# Reviewing a minibinder against archaeal QueD

Target, an archaeal 6-pyruvoyl tetrahydrobiopterin synthase (QueD): MGATALLSPRGCPTVFRIERDYTVEAARRLPLLPAEHPCHRLHGHRFTVTLAIEGDAANEQQWVADYYDVDTAYEAGVGSLIDHNYLNDVAGLENPTTEVLARWVFERLEPALPGLVEVIVAEENDTRCVYRPG

Starting minibinder, 86 residues: GKLLTDEELEDIFKEASKKIEKEEGIKLKDDEPSYARQNDKGFPFLSEVVDKNGKVYDLFLSFQRKDDSDDVELSNFSYTFKIIPQ

The binder lays a β-sheet and its loops across a site of mixed chemistry. The target's strand residues Glu25 to Ala27 and His43 to His45 sit beside a loop carrying Arg41 and Leu42. Another target loop runs from Asp83 to Tyr86, with the helical residues Glu75 and Asp89 nearby.

All structures and effects here come from a prediction model, so real binding may differ. Each candidate is built on the working design, the best so far, and its mutations are kept only if it comes out ahead in the prediction. Mutations always refer to the binder.

## K41R/P44R/F60K

In the starting binder, Lys41 forms salt bridges with target Glu75 and Asp83, Pro44 rests on target His84, and Phe60 lies against target Ala27, Asn85 and Tyr86. Changing all three gives a large predicted loss, and the model cannot place the binder reliably. Putting two charges where nonpolar rings met the target is a plausible cause, but the mutations cannot be judged separately.

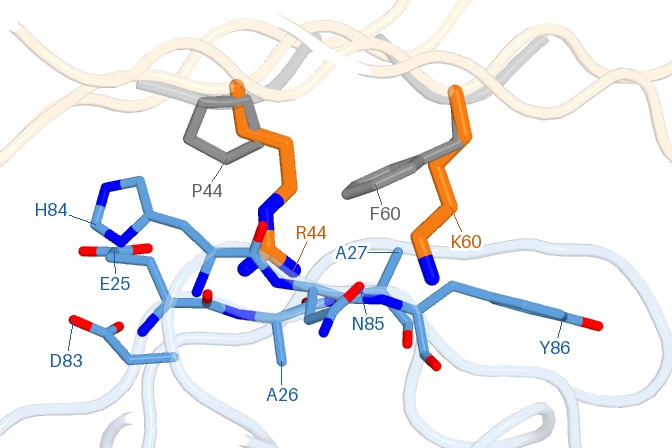
F60K and P44R laid onto the earlier pose near target Ala27, His84 and Tyr86, with old side chains gray, new ones orange and target residues blue. Each close-up shows one of several predicted models, with close polar atoms joined by dashes; only those that persist from model to model count as bonds in the text.

## Q86E

The binder's last residue, Gln86, leans on target Arg41. Glutamate here is predicted to weaken binding, and the pose becomes uncertain. An acid beside an arginine looks attractive, but binder Glu48 and Asp58 already pair with that arginine, so more negative charge may be unhelpful. Without a dependable pose, this remains a guess.

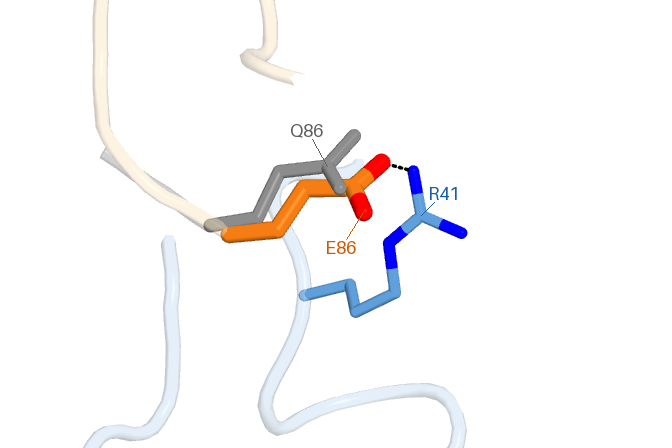
Q86E beside target Arg41.

## Y35W/K41R/L46I

Binder Tyr35 hydrogen-bonds to target Glu25 and covers Gly44, Lys41 pairs with target Glu75 and Asp83, and Leu46 touches target Leu42 and His43. This candidate is predicted to bind much more tightly and becomes the working design.

Trp35 gives up the hydrogen bond but spreads over target Ala26, Gly44 and His45. Binder Arg41 keeps the salt bridges, lies along target Asp83 and hydrogen-bonds to the backbone of target Thr23. Ile46 adds target Ala27 to the leucine's contacts, and binder Arg37 is no longer close to the like charge of target Arg46. Broader contact with no change in charge probably helps, though no single mutation can take the credit.

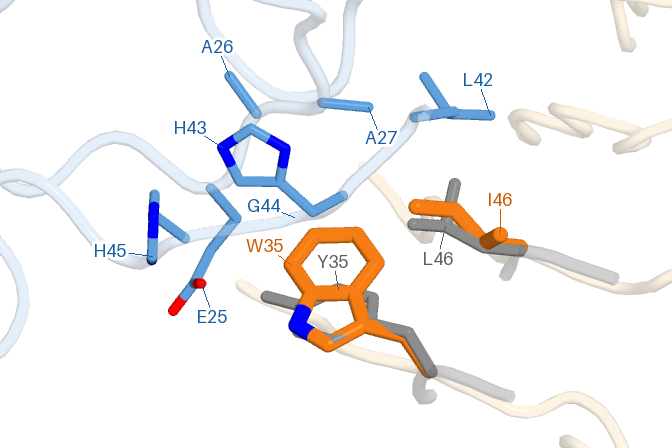
L46I and Y35W against target Glu25 to Ala27 and Leu42 to His45.

## R37K/N39Y/Q86K

Binder Arg37 lies against target Glu25, Asn39 hydrogen-bonds to target Asp83, and Gln86 contacts target Arg41. The triple mutant comes out behind in the prediction.

The pose shifts. Tyr39 reaches target Glu25, Arg46 and Glu124, hydrogen-bonding to the last, while Lys37 finds no stable partner and Lys86 only grazes target Arg29. Binder Trp35, Pro44 and Ile46 each lose some packing, which the new contacts apparently fail to repay.

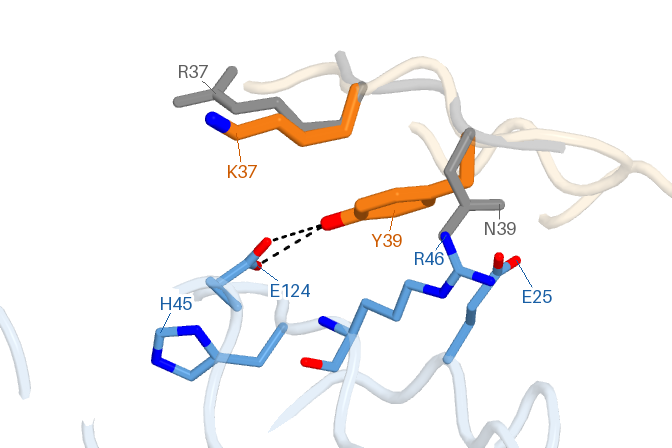
N39Y and R37K near target Glu25, Arg46 and Glu124, with the old binder laid onto the new pose.

## P85D

Binder Pro85 sits in the terminal loop, in only faint contact with target Arg29. Aspartate is expected to reduce affinity. It stays just as peripheral and forms no salt bridge. The contacts do not explain the result, although proline may help by stiffening the end of the chain.

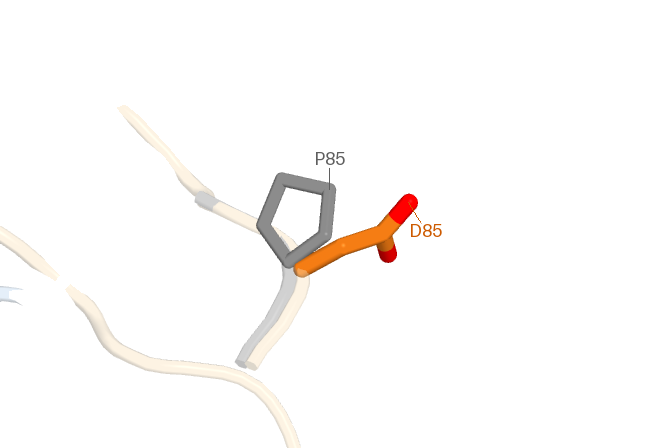
P85D, with no target residue close enough to be drawn.

## R41Q/P44E/F60Y

Binder Arg41 engages target Glu75 and Asp83, Pro44 touches target Glu25 and His84, and Phe60 meets target Ala27, Asn85 and Tyr86. Together, the replacements bring a predicted loss.

Tyr60 preserves the ring's contacts and adds hydrogen bonds to the backbone of target His84 and Asn85. However, Gln41 has no salt bridges, and Glu44 puts a negative charge beside target Glu25. Poorer electrostatics could account for the result, leaving tyrosine's own effect unknown.

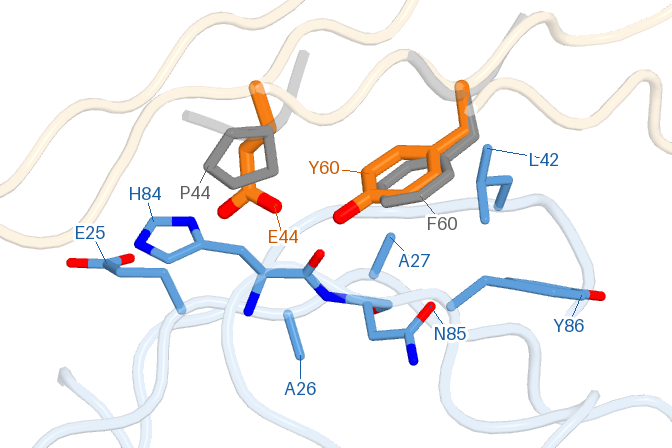
F60Y and P44E among target Glu25, Ala27 and His84 to Tyr86.

## F60V

Here only binder Phe60 changes, removing the ring that spans target Ala27, Asn85 and Tyr86. The candidate falls far behind in the prediction. Valine touches target Leu42 and Tyr86 but misses Ala27 and Asn85, and binder Ser62 loses its hydrogen bond to the backbone of target His84. Being hydrophobic seems insufficient here, as the side chain must also reach across the gap.

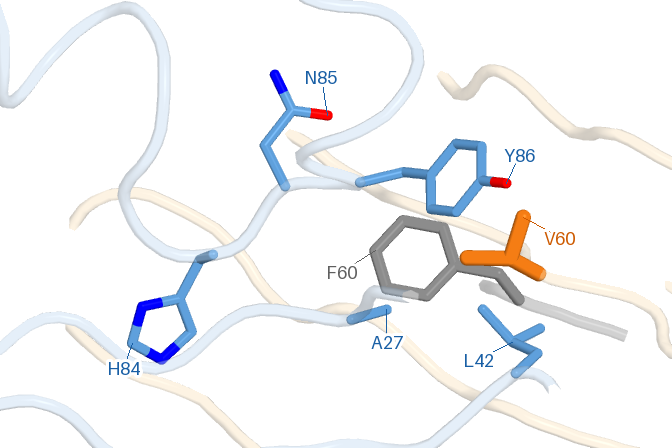
F60V among target Ala27, Leu42, Asn85 and Tyr86.

## W35Y/R41K/F43H

Binder Trp35 covers target Ala26, Gly44 and His45, Arg41 pairs with target Glu75 and Asp83, and Phe43 just brushes target His84. Restoring the first two to their starting identities while adding His43 is predicted to weaken binding greatly.

Tyr35 regains the hydrogen bond to target Glu25 but covers only Gly44. Lys41 pairs with Glu75 alone, His43 remains marginal, and binder Ile46 loses target Ala27. This suggests that tryptophan, arginine or both contribute to the earlier gain, although F43H clouds the comparison.

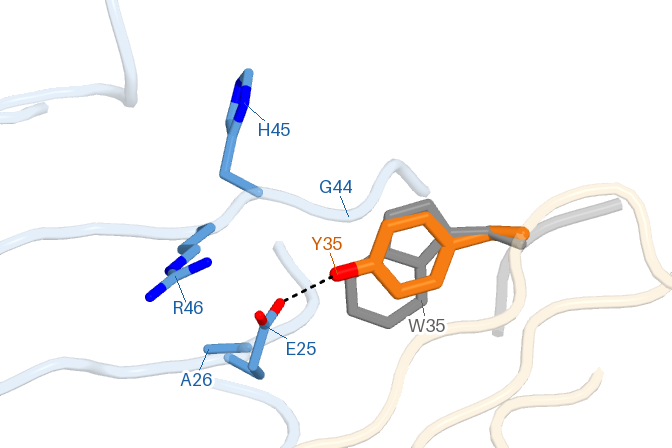
W35Y near target Glu25, Ala26, Gly44 and His45.

## R41V/P44L/F60I

Aliphatic side chains replace binder Arg41, the partner of target Glu75 and Asp83; Pro44, which touches target Glu25 and His84; and Phe60, which meets target Ala27, Asn85 and Tyr86. This version is predicted to bind more weakly.

Val41 cannot form salt bridges, and Ile60 contacts target Leu42 and Tyr86, as valine did. Leu44 reaches target Ala26 and Ala27 as well as His84. It may partly fill the space the phenylalanine leaves, which could explain a milder loss than with F60V alone.

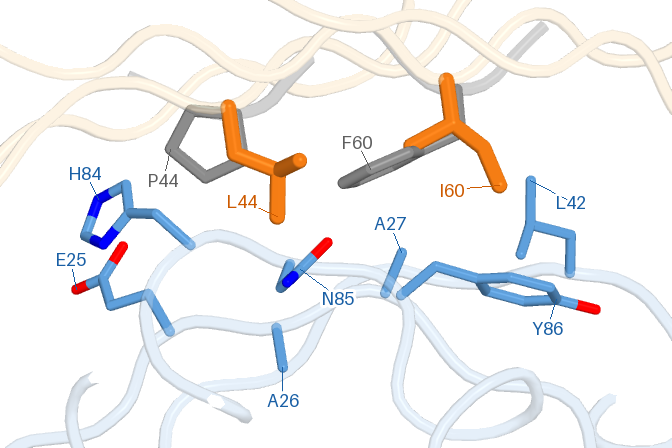
F60I and P44L near target Ala26, Ala27, Leu42, His84 and Tyr86.

## S62L

Binder Ser62, on the same strand as Phe60, hydrogen-bonds to the backbone of target His84. Leucine is predicted to strengthen binding, and it joins the working design.

Leu62 itself makes only light contact with target His84 and Asn85. Nearby, binder Gln38 gains a backbone hydrogen bond to His84, Asn39 settles against the same histidine, and binder Arg41 hydrogen-bonds to the backbone of target Gly79. Trp35 loses target His45. The benefit may be indirect, with the bulkier side chain seating the neighbouring binder loop better.

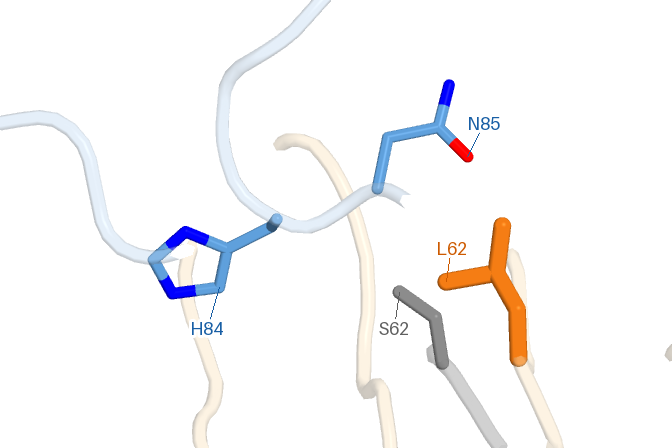
S62L beside target His84 and Asn85.

## D58G

Binder Asp58 forms a salt bridge with target Arg41 and lies against target Leu42. Removing its side chain is expected to reduce affinity sharply. Glycine scarcely reaches Leu42, and binder Glu48 also loses its salt bridge to the arginine, although Gln86 gains a hydrogen bond to the Leu42 backbone. Asp58 probably holds the arginine where both acids can reach it. Glycine may also loosen the strand.

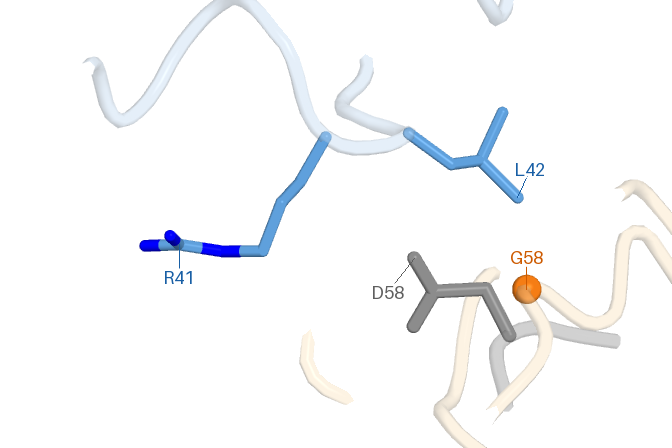
D58G beside target Arg41 and Leu42.

## I46K

Binder Ile46 nestles against target Ala27, Leu42 and His43. With lysine, the predicted loss is large. The new side chain still touches Leu42 and His43, but it loses Ala27 and brings a positive charge close to target Arg41. Weaker nonpolar packing and repulsion probably both contribute.

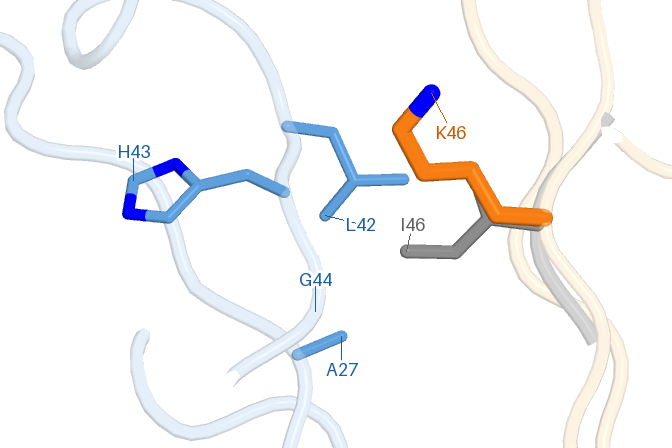
I46K among target Ala27, Leu42, His43 and Gly44.

## Q38F/R41S/P44F

Binder Gln38 makes a backbone hydrogen bond to target His84, Pro44 rests on that histidine, and Arg41 engages target Glu75, Gly79 and Asp83. The combination comes out far behind in the prediction.

Phe38 contacts target Glu25 and His84, and Phe44 lies over target Ala26 and Gly44. Ser41 has no lasting contact, while binder Trp35 loses target Glu25 and Ala26. The added rings may displace the tryptophan just as the salt bridges disappear, but these effects cannot be separated.

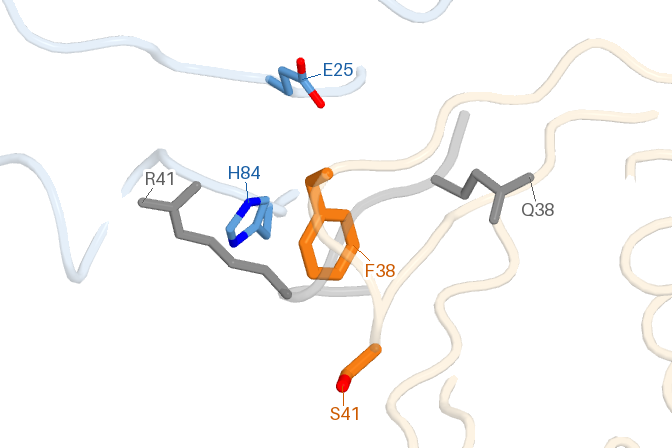
R41S and Q38F with target Glu25 and His84, the old binder laid onto the new pose.

## I84R

On the binder's last strand, Ile84 contacts target Arg29, Leu42 and Tyr86. Arginine is predicted to bind far more weakly. It keeps Tyr86 and gains a salt bridge with target Asp89, but leaves Arg29 and Leu42. Binder Lys82 already pairs with Asp89, so the extra charge probably offers little in exchange for the lost packing.

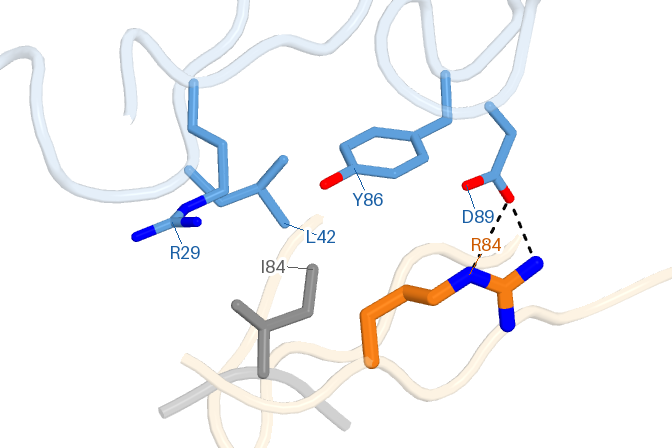
I84R among target Arg29, Leu42, Tyr86 and Asp89.

## I46Q

This candidate puts a neutral polar residue in place of binder Ile46, against target Ala27, Leu42 and His43. The result is a steep predicted loss. Gln46 touches Leu42 and hydrogen-bonds to its backbone, but loses Ala27 and His43. Since lysine and glutamine both fare badly, repulsion cannot be the whole explanation, and the position appears to need nonpolar bulk.

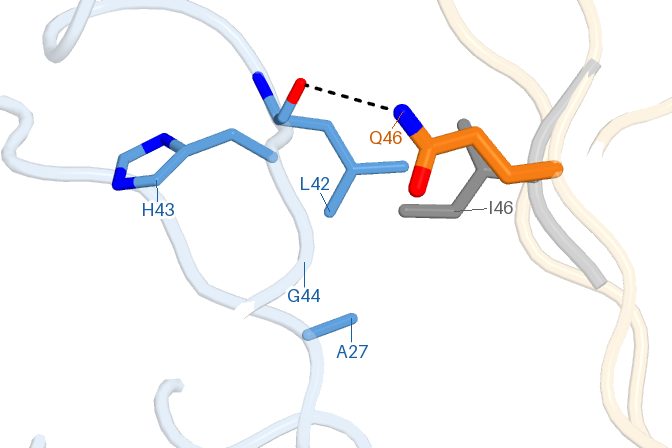
I46Q near target Ala27, Leu42 and His43.

## W35L

Binder Trp35 now stretches across target Glu25, Ala26 and Gly44. Leucine is expected to reduce affinity substantially. It makes no consistent target contact, and binder Arg37 ends up near target Arg46. Glycine leaves the target's backbone exposed, and a broad, flat indole probably covers that surface in a way leucine cannot.

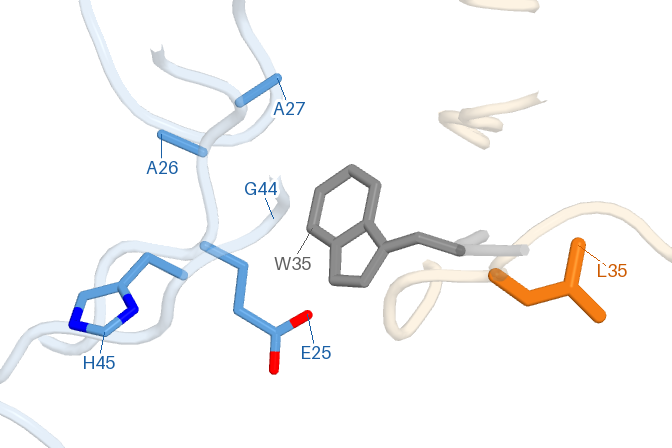
W35L near target Glu25, Ala26, Gly44 and His45.

## L59F

Binder Leu59, between Asp58 and Phe60, has only glancing contact with target Leu42. Phenylalanine is predicted to weaken binding markedly, though it remains just as marginal. Binder Gln38 loses its backbone hydrogen bond to target His84, while Arg37 gains backbone hydrogen bonds to target Glu25 and His84 but approaches target Arg46.

Direct contacts explain little here. Strand side chains alternate faces, so residue 59 likely points into the binder, where a larger ring could disturb the sheet.

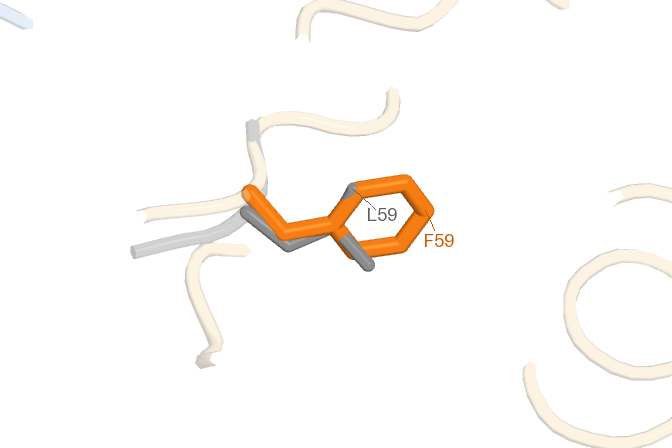
L59F, with no target residue near enough to be drawn.

## The final design

The best design overall carries Y35W/K41R/L46I/S62L. It is predicted to bind much more tightly than the start, and the model is confident of its interface.

Final sequence: GKLLTDEELEDIFKEASKKIEKEEGIKLKDDEPSWARQNDRGFPFISEVVDKNGKVYDLFLLFQRKDDSDDVELSNFSYTFKIIPQ

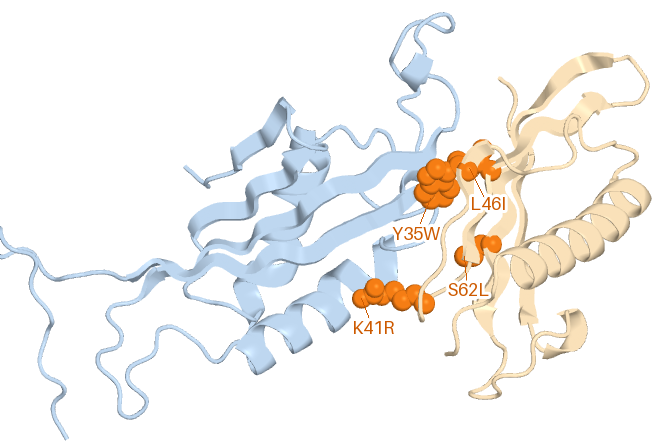
The whole final complex, with the target pale blue, the binder pale orange and side chains that differ from the start as orange spheres.

## What this target wants

The predictions favor a sheet that presents well-fitted hydrophobic side chains. On the binder, that means tryptophan at 35 over target Glu25, Ala26 and Gly44, and a large aromatic ring at 60 reaching target Ala27, Asn85 and Tyr86. Isoleucines at 46 and 84 supply nonpolar contact around target Leu42. Leucine at 62 is preferred to serine, perhaps through its effect on the loop beside target His84.

They also favor matched charges around that packing. Binder Asp58, joined by Glu48, pairs with target Arg41. Binder position 41 appears to suit arginine, facing target Glu75 and Asp83, although it is only ever changed in combination. Binder Lys82 pairs with target Asp89 but is untested.

The modelled losses argue against shrinking binder residues 35 or 60, removing the acid at 58, enlarging Leu59 or adding acids at 85 or 86. They also warn against polar replacements at 46 and 84, where a new hydrogen bond or salt bridge does not make up for the hydrophobic contact it replaces.